Mutating a minibinder against a Pseudonocardia anti-sigma factor antagonist

The starting design was a 92-residue minibinder that laid several strands and their loops against a largely helical surface of an anti-sigma factor antagonist from Pseudonocardia. All structures and outcomes here were predicted by a model, and none was measured.

Target sequence, possibly one domain of the protein: MSVLSSPASRGPSRPGGLDTSLTRPAPGVHVLVVDGEVDTLTAPTLGEALGALLEQEPTDAVAAVDLDGVGFLASSGLAVLIRAAHRAEAQGRALHLLGGSRAVTRPLEVTGSDRLFTLLPGLDELLGRVHGDRSTGRVRRPD

Starting binder: SRKTYTVTAETDKNGKVTVTLTSDDETVTATIPADQLELFRKKGPDEPLVFFNFEDKDGNVVILGALRSIKDGIVTMVYLHDDEPSDATFRV

Predicted starting complex, target first:
């Protein structure tokens, strides 16, 4: 459904105000690309997409959510992300969050839920870590 | 536009806490199992992240709260409503 990644109309009753696309930019790397607004009406769609992301095997696959296209993240969307983080932790995996404007980062910071995720600026940073970046001194453990 | 919620809490016989936020036109509830609160007490505020998913009658999460502290039986939480943070306290 990448056609909805462009600036979509903000119809109040439109259930497709959120577009999700599960991608595999590299072997063993799965990225859920999210575009639009996450509110009570669209949060179930995000939840289903996160489930599909975390069902990808094998268990050593990297899982990430690209939030650069998210213009609004309501409490319902944050709750869905938190549930996905706990599921990933139960699988022994980190859930990476890529990008995101202040509309995404502020709710994470206020609730402290940013501590549940590995936050990266974007896909390039994720792929650099996966493909054996020789700058080992740059990689720091999350505090 | 800014809503003010009354916060109440009840603990059942199994230690499950039900927290209710009530305003003029809405009531939303969250439940927390006893073991999550006990884990927070044992490890302190920096270890376990405890969240309150406040649901409407249809089961939709409309307000998310986060546990900040438990002191002398009083829980402090922060919650987000329309991107506005607020604090609330209740006894457990």
């Amino acid at each position: 459904m990448s056609v909805l990644s462009s600036p979509a109309s903000r119809g109040p009753s439109r259930p497709g105000g959120l577009d999700t696309s599960l991608t595999r930019p590299a072997p063993g790397v799965h990225v859920l690309v999210v575009d639009g607004e996450v509110d009570t009406l669209t949060a179930p769609t995000l939840g289903e997409a996160l489930g599909a992301l975390l069902e990808q095997e094998p268990t050593d696959a990297v899982a990430a959510v690209d939030l650069d296209g998210v213009g609004f993240l309501a409490s319902s969307g944050l709750a869905v992300l938190i549930r996905a983080a706990h599921r990933a932790e139960a699988q022994g995996r980190a859930l990476h969050l890529l990008g995101g404007s202040r509309a995404v980062t502020r709710p994470l910071e206020v609730t402290g839920s940013d501590r549940l995720f590995t936050l990266l600026p974007g896909l390039d940073e994720l792929l650099g870590r996966v493909h054996g970046d020789r700058s080992t001194g740059r990689v720091r453990r999350p505090d | 536009s800014r809503k003010t919620y009354t916060v109440t809490a009840e603990t059942d016989k199994n230690g499950k806490v039900t927290v209710t936020l009530t305003s003029d036109d809405e009531t939303v509830t969250a439940t927390i199992p006893a073991d999550q609160l006990e884990l927070f007490r044992k490890k302190g505020p920096d270890e376990p992240l405890v969240f309150f998913n406040f649901e409407d009658k249809d089961g939709n999460v409309v307000i998310l709260g986060a546990l900040r502290s438990i002191k002398d039986g009083i829980v402090t939480m922060v919650y987000l409503h329309d991107d506005e943070p607020s604090d609330a306290t209740f006894r457990v």

Binder Leu49 lay against target Arg115 and Leu116, and binder Phe51 against target Ile82, Ser113 and Leu116. From the fifth strand, Leu64 covered target Leu78, Ala79, Ile82 and Thr111, while Arg68 hydrogen-bonded to the backbone of target Val110.

The first variant combined A66S and D83Y, and predicted binding was stronger. Binder Ser66 kept alanine's packing against target Thr111 and added a hydrogen bond to its backbone. Loop residue Asp83 had offered only a backbone hydrogen bond to target Arg106. Tyrosine retained it, spread over target Phe72, Leu73, Ala103 and Pro107, and bonded to the Leu73 and Ala103 backbones. Either mutation could have helped, and both were carried forward.

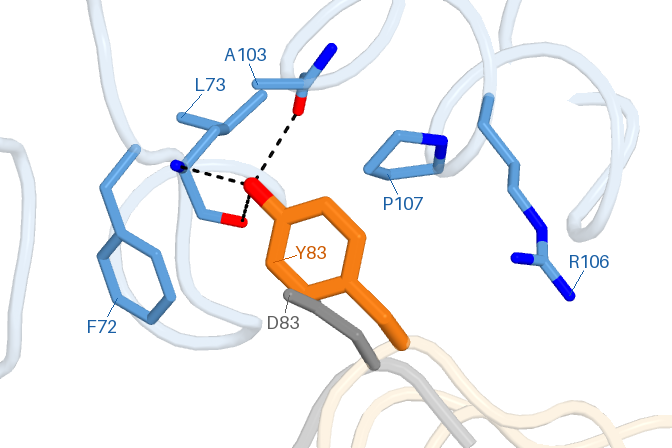
D83Y beside target Phe72, Leu73, Ala103, Arg106 and Pro107, with the old side chain gray, the new one orange and target residues blue. Only one of the repeated predictions is pictured each time, with dashes for its possible hydrogen bonds; the description keeps to bonds found in a majority of the models.

With F51S, I63Q, S66Q and Y83I, the next variant scored far below the best design so far. It could not be placed reliably on the target. Two aromatic rings and the hydroxyl of binder Ser66 had gone at once, so no single loss could be blamed.

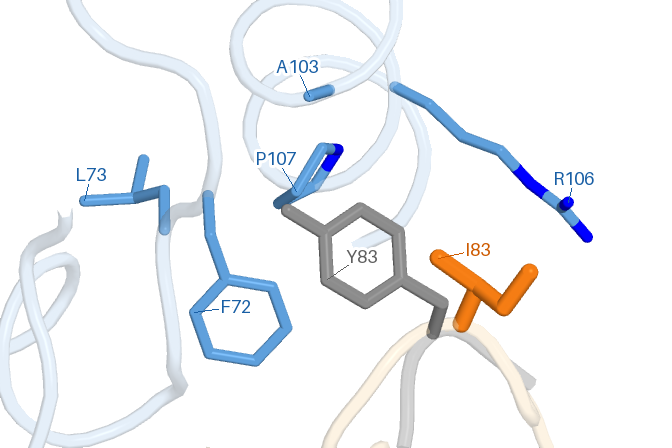
Y83I overlaid on the earlier pose, near target Phe72, Leu73 and Pro107.

P45I, F51V, N60Y and S66V together had a strongly negative predicted effect, and the binding mode became uncertain. Valine could neither match the reach of binder Phe51 nor make Ser66's side-chain hydrogen bond, though the two loop mutations may also have mattered.

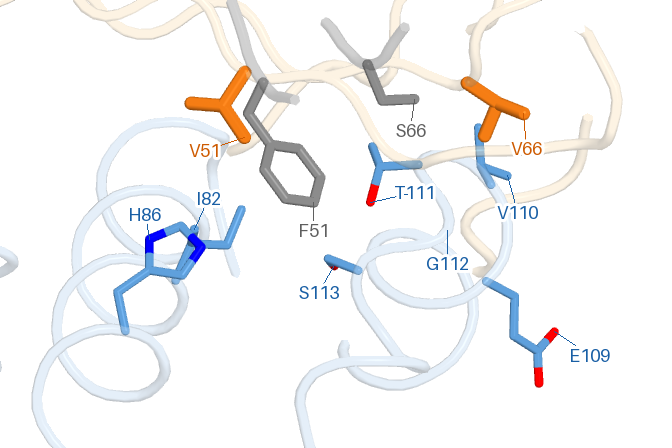
F51V and S66V on the earlier pose, with target Ile82, Thr111 and Ser113.

Predicted affinity decreased with V19L, F51V, S66A and Y83D. This undid both earlier gains in contact, leaving binder Asp83 against target Phe72 alone. Binder Val51 only grazed target Ile82 and Thr111, and binder Leu64 lost its backbone bond to target Ser75. Position 19 stayed off the interface.

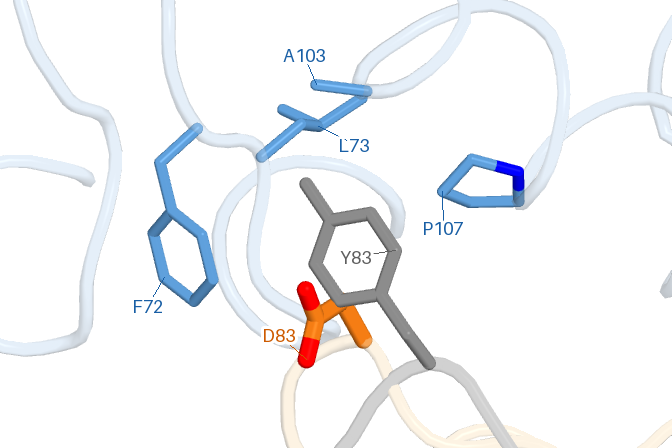
Y83D with target Phe72, Leu73, Ala103 and Pro107.

The pair L49T and F51V was predicted to be very harmful. Binder Thr49 bonded to the backbone of target Gly112 but gave up leucine's packing against Arg115 and Leu116, while binder Val51 held only target Ile82. A new hydrogen bond apparently could not replace the nonpolar surface lost by shortening both side chains.

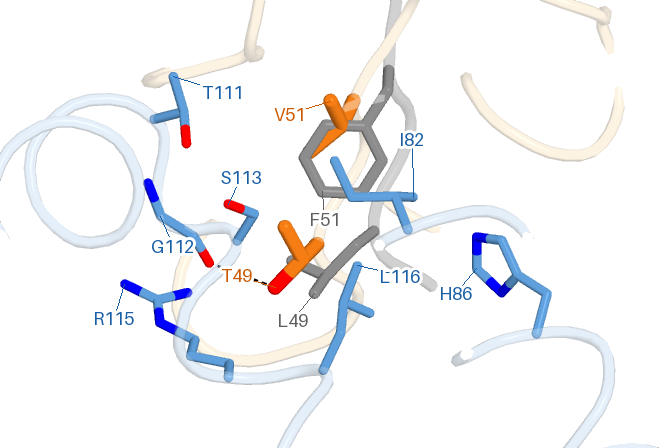
F51V and L49T among target Ile82, Gly112, Arg115 and Leu116.

A variant carrying A30G, P48V, T76S and Y83D scored above the best design so far and replaced it. The first three positions had no lasting target contact. Binder Asp83 shed most of tyrosine's interactions, keeping target Phe72 and the backbone bond to Arg106, so the ring was dispensable here. Elsewhere, binder Phe51 reached target Gly112, binder Leu80 met target Ser75, and binder Val61 left target Ala79. The backbone bond to Ser75 passed from binder Leu64 to Val62. A small reseating may have helped, but the mutated residues' own contacts did not explain the gain.

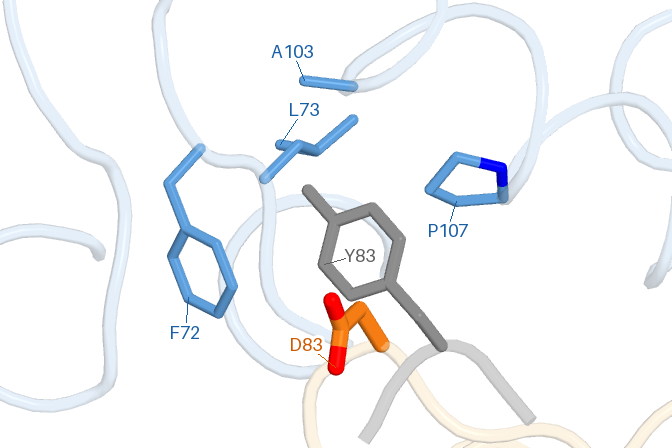
Y83D facing target Phe72, Leu73, Ala103 and Pro107.

Predicted binding was much weaker after F51W and H81E, with no dependable placement of the binder. Tryptophan may have been too bulky for the site of binder Phe51. Alternatively, a negative charge may have been unwelcome where binder His81 had skimmed target Ser75.

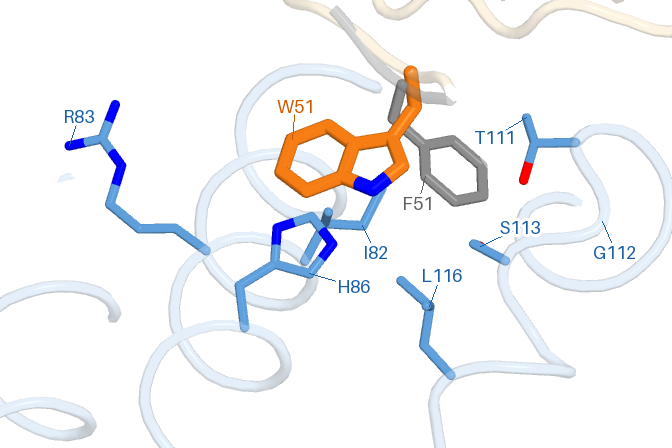
F51W superimposed on the earlier pose, near target Ile82, His86 and Leu116.

D46Y with F51Y sharply decreased predicted affinity. Binder position 46 kept its backbone bond to target Arg115. Binder Tyr51 still touched target Ile82 and Leu116 and gained packing and a hydrogen bond with His86, but left Thr111, Gly112 and Ser113. Accommodating the hydroxyl plausibly drew the ring out of its seat.

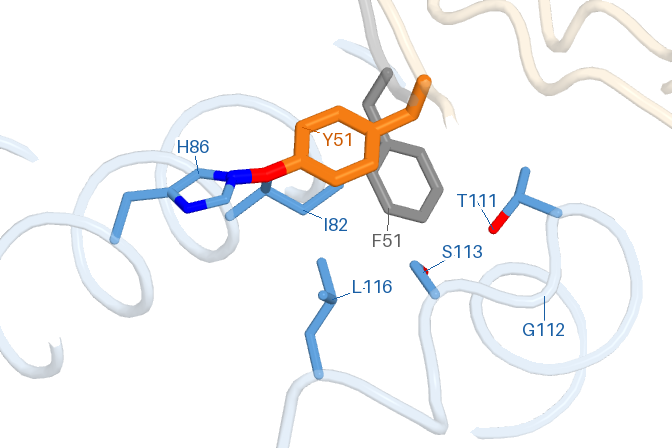
F51Y with target Ile82, His86, Thr111 and Leu116.

For D46K and V62L, the predicted effect was positive, and both were kept. Binder Lys46 made the same backbone bond to target Arg115 as aspartate had. On the fifth strand, Leu62 preserved valine's backbone bond to target Ser75 and extended onto Ser76 and Ala79. A longer nonpolar side chain covering these small helix residues was a likely benefit, although the charge reversal at 46 was not tested separately.

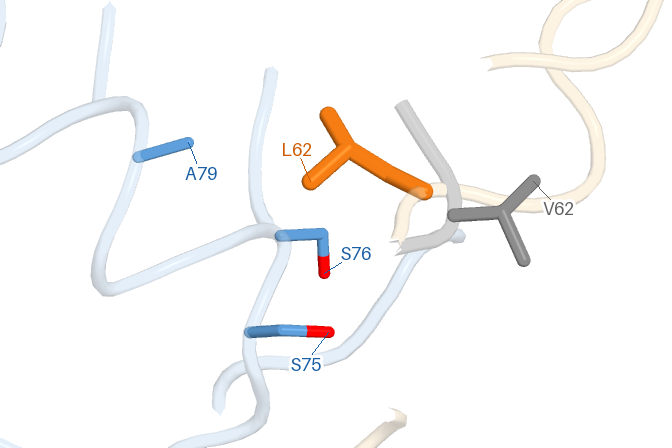
V62L beside target Ser75, Ser76 and Ala79.

F51T and I63P scored far below this new best design. Binder Thr51 merely brushed target Ile82, binder Leu49 lost target Arg115, and binder Leu62 came away from target Ser76 and Ala79. Beyond the missing ring, proline may have distorted the fifth strand, since it lacks the backbone NH used in strand pairing.

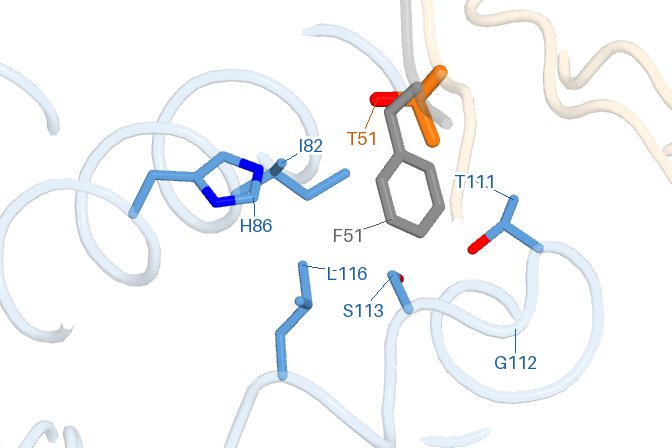
F51T amid target Ile82, Thr111, Ser113 and Leu116.

Combining F51P with N53A made predicted binding far weaker. Binder Pro51 retained only target Ile82, and binder Ala53 lost asparagine's faint contact with target Ala79 and Arg83. Binder Leu62 also lost its bond to target Ser75, suggesting that the disturbance spread beyond the mutated fourth strand.

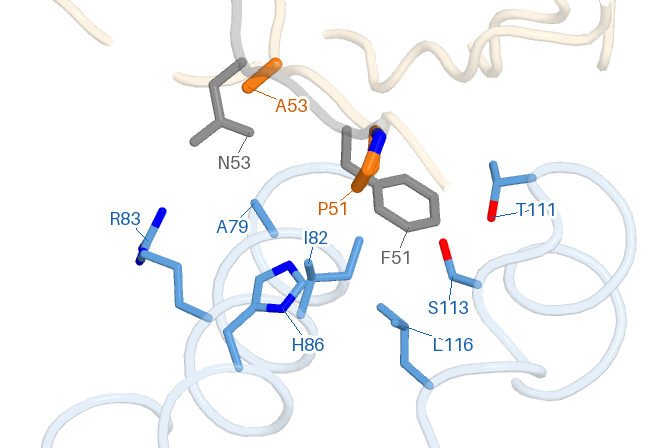
F51P and N53A with target Ala79, Ile82, Arg83 and Leu116.

L49Y and L64F were predicted to be strongly harmful. Binder Tyr49 hydrogen-bonded to target Arg115 but left Leu116, and binder Phe64 added target Ser75, Ala79 and Thr111 to leucine's contacts. Meanwhile binder Phe51 lost target Ile82, and binder Pro45 and Lys46 lost their backbone bonds to Arg115. The larger rings seemed to gain contact at their neighbors' expense.

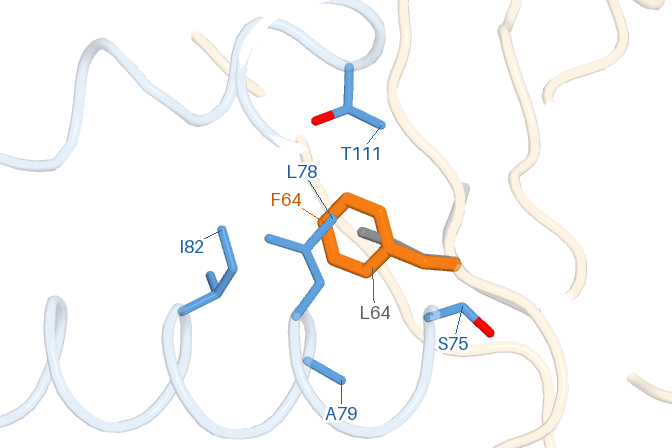
L64F against target Ser75, Leu78, Ala79, Ile82 and Thr111.

Two loop mutations, K46A and G59R, greatly decreased predicted affinity and left the complex unresolved. Binder position 46 had bonded to target Arg115 through its backbone whether it was aspartate, tyrosine or lysine. That cast some suspicion on replacing the flexible Gly59, close to target Thr40, with a long charged residue, but the contacts could not settle it.

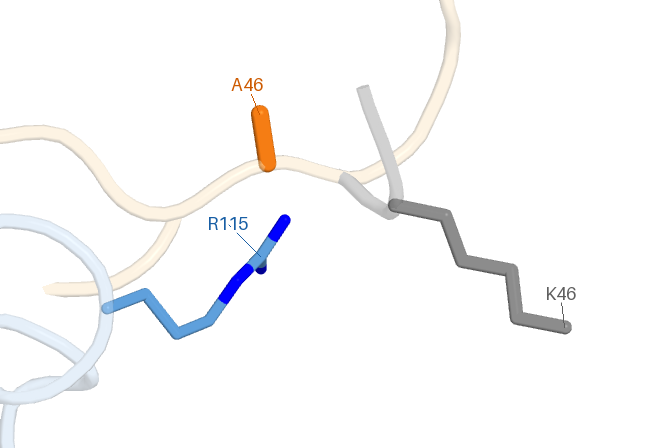
K46A placed on the earlier pose, beside target Arg115.

L49T and F51V returned alongside V78I and P85V, with a negative predicted effect. Binder Thr49 traded packing for hydrogen bonds to target Gly112 and Arg115, Val51 made only glancing contacts, and binder Leu62 lost its packing. Binder Ile78 sat more firmly on target Thr111, while binder Val85 kept proline's contact with target Val110. The added packing apparently did not cover the losses.

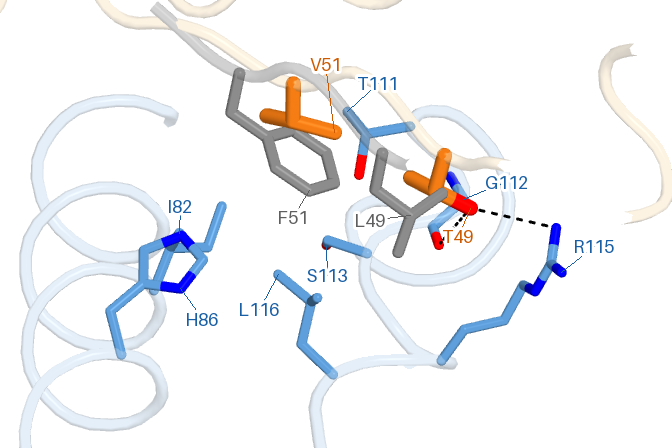
F51V and L49T near target Ile82, Gly112, Arg115 and Leu116.

Predicted binding was weaker for L62G with D82N. Both binder positions kept their backbone hydrogen bonds to target Ser75, but glycine had no side chain to lay over target Ser76 and Ala79. This fitted the idea that leucine's packing was useful, though the loss of charge at binder position 82 could have contributed.

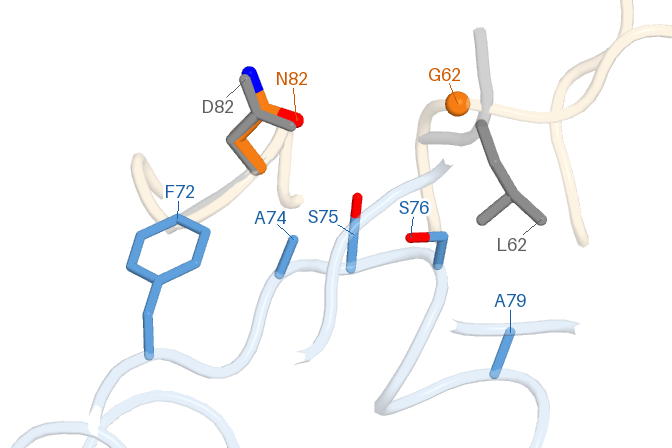
D82N and L62G around target Phe72, Ser75, Ser76 and Ala79.

The variant with L64F and L80F scored far below the best design so far and had no trustworthy docked arrangement. Binder Leu64 had fitted against target Leu78 and Ile82, and binder Leu80 against target Ser75 and Thr111. Two rigid rings may have overfilled that space.

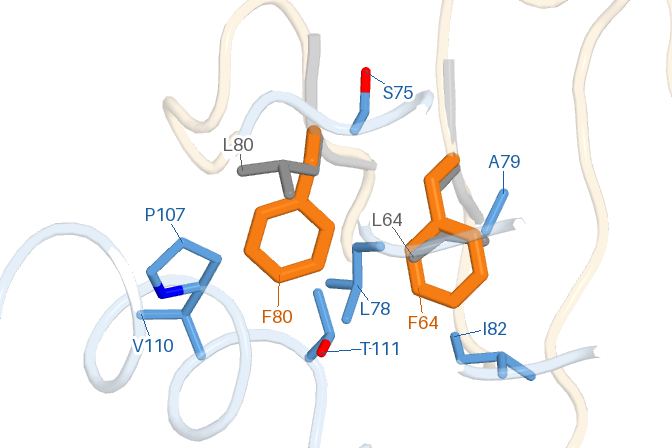
L64F and L80F on the earlier pose, with target Ser75, Leu78, Ile82 and Thr111.

At the same positions, L64A and L80E had a large negative predicted effect, again without a reliable structure. Alanine probably fell short of target Leu78 and Ile82, while glutamate brought a charge that would be costly to bury in leucine's place.

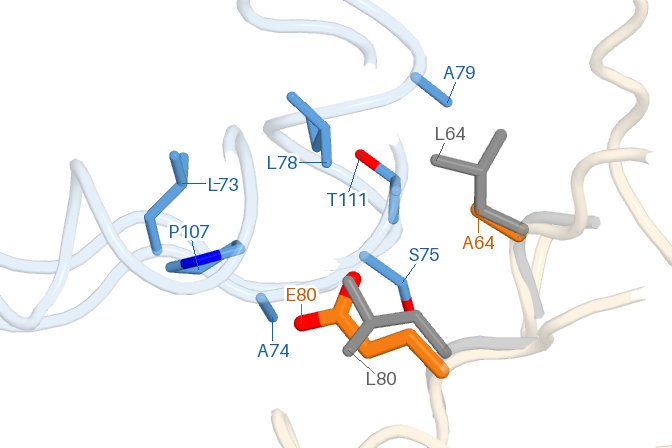
L80E and L64A overlaid on the earlier pose, near target Ser75, Leu78 and Thr111.

F51L, R68V, H81S and D82I were together predicted to be highly harmful, and the binder's position was unclear. They removed the Phe51 ring and the arginine side chain that had bonded to target Val110. Isoleucine may also have reshaped the binder loop whose backbone held target Ser75.

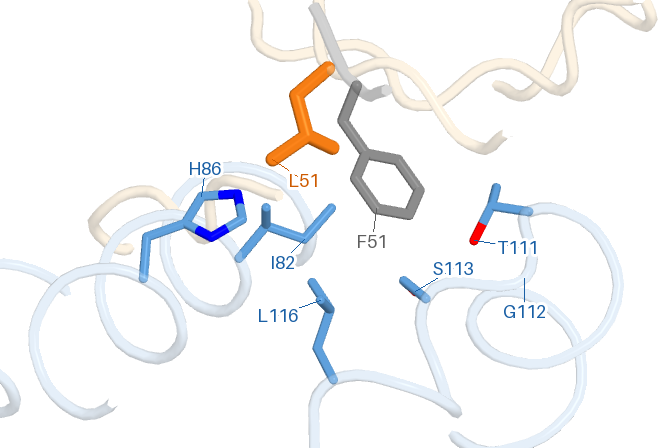
F51L mapped onto the earlier pose, among target Ile82, Ser113 and Leu116.

With L49D and L62N, predicted affinity fell steeply and no convincing complex emerged. Both mutations swapped a packing leucine for a polar side chain. Any attraction between binder Asp49 and target Arg115 was seemingly too little to compensate.

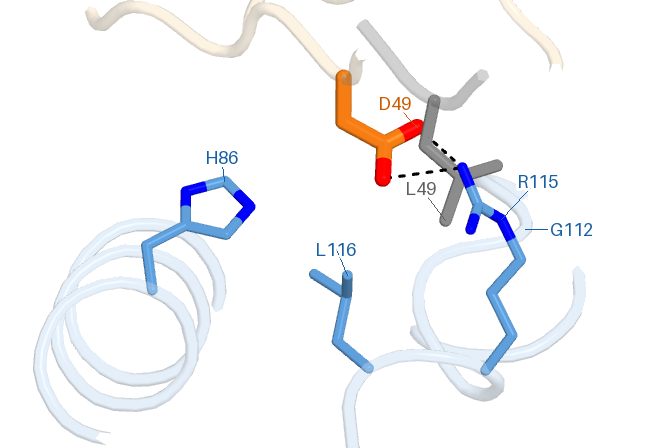
L49D on the earlier pose, beside target His86, Gly112, Arg115 and Leu116.

The best design overall carried A30G, D46K, P48V, V62L, A66S and T76S, with position 83 back to aspartate. Its modelled interface was confident, and its predicted binding was far stronger than the start's.

Final binder: SRKTYTVTAETDKNGKVTVTLTSDDETVTGTIPADQLELFRKKGPKEVLVFFNFEDKDGNVLILGSLRSIKDGIVSMVYLHDDEPSDATFRV

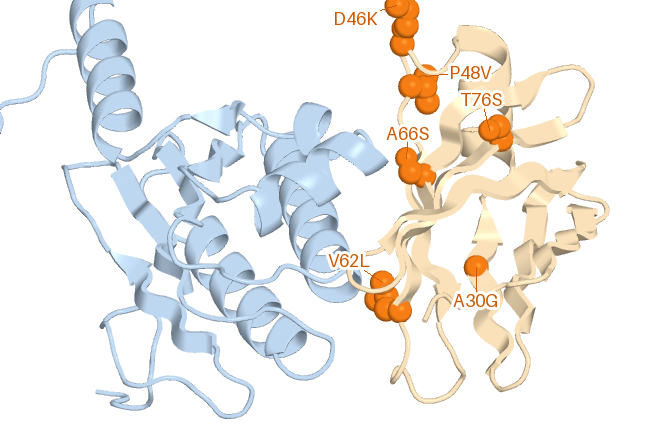
The final complex, with the target pale blue, the binder pale orange and side chains that differ from the start as orange spheres.

The predictions favored a closely fitted nonpolar center on the binder: phenylalanine at 51 against target Ile82, Thr111 to Ser113 and Leu116, with leucines at 49, 62, 64 and 80. Every variant that replaced Phe51 or one of these leucines scored lower, though always with more than one mutation present. Around that center, the favored design used binder Ser66 and Arg68 to hydrogen-bond to the backbones of target Thr111 and Val110. Its own backbone held target Arg115 from positions 45 and 46, and target Ser75 from 62, 80 and 82. Binder position 83 needed no aromatic ring. The predictions argued against shrinking or enlarging the central side chains, making them polar or charged, putting proline in the contacting strands, or giving up packing for an extra hydrogen bond.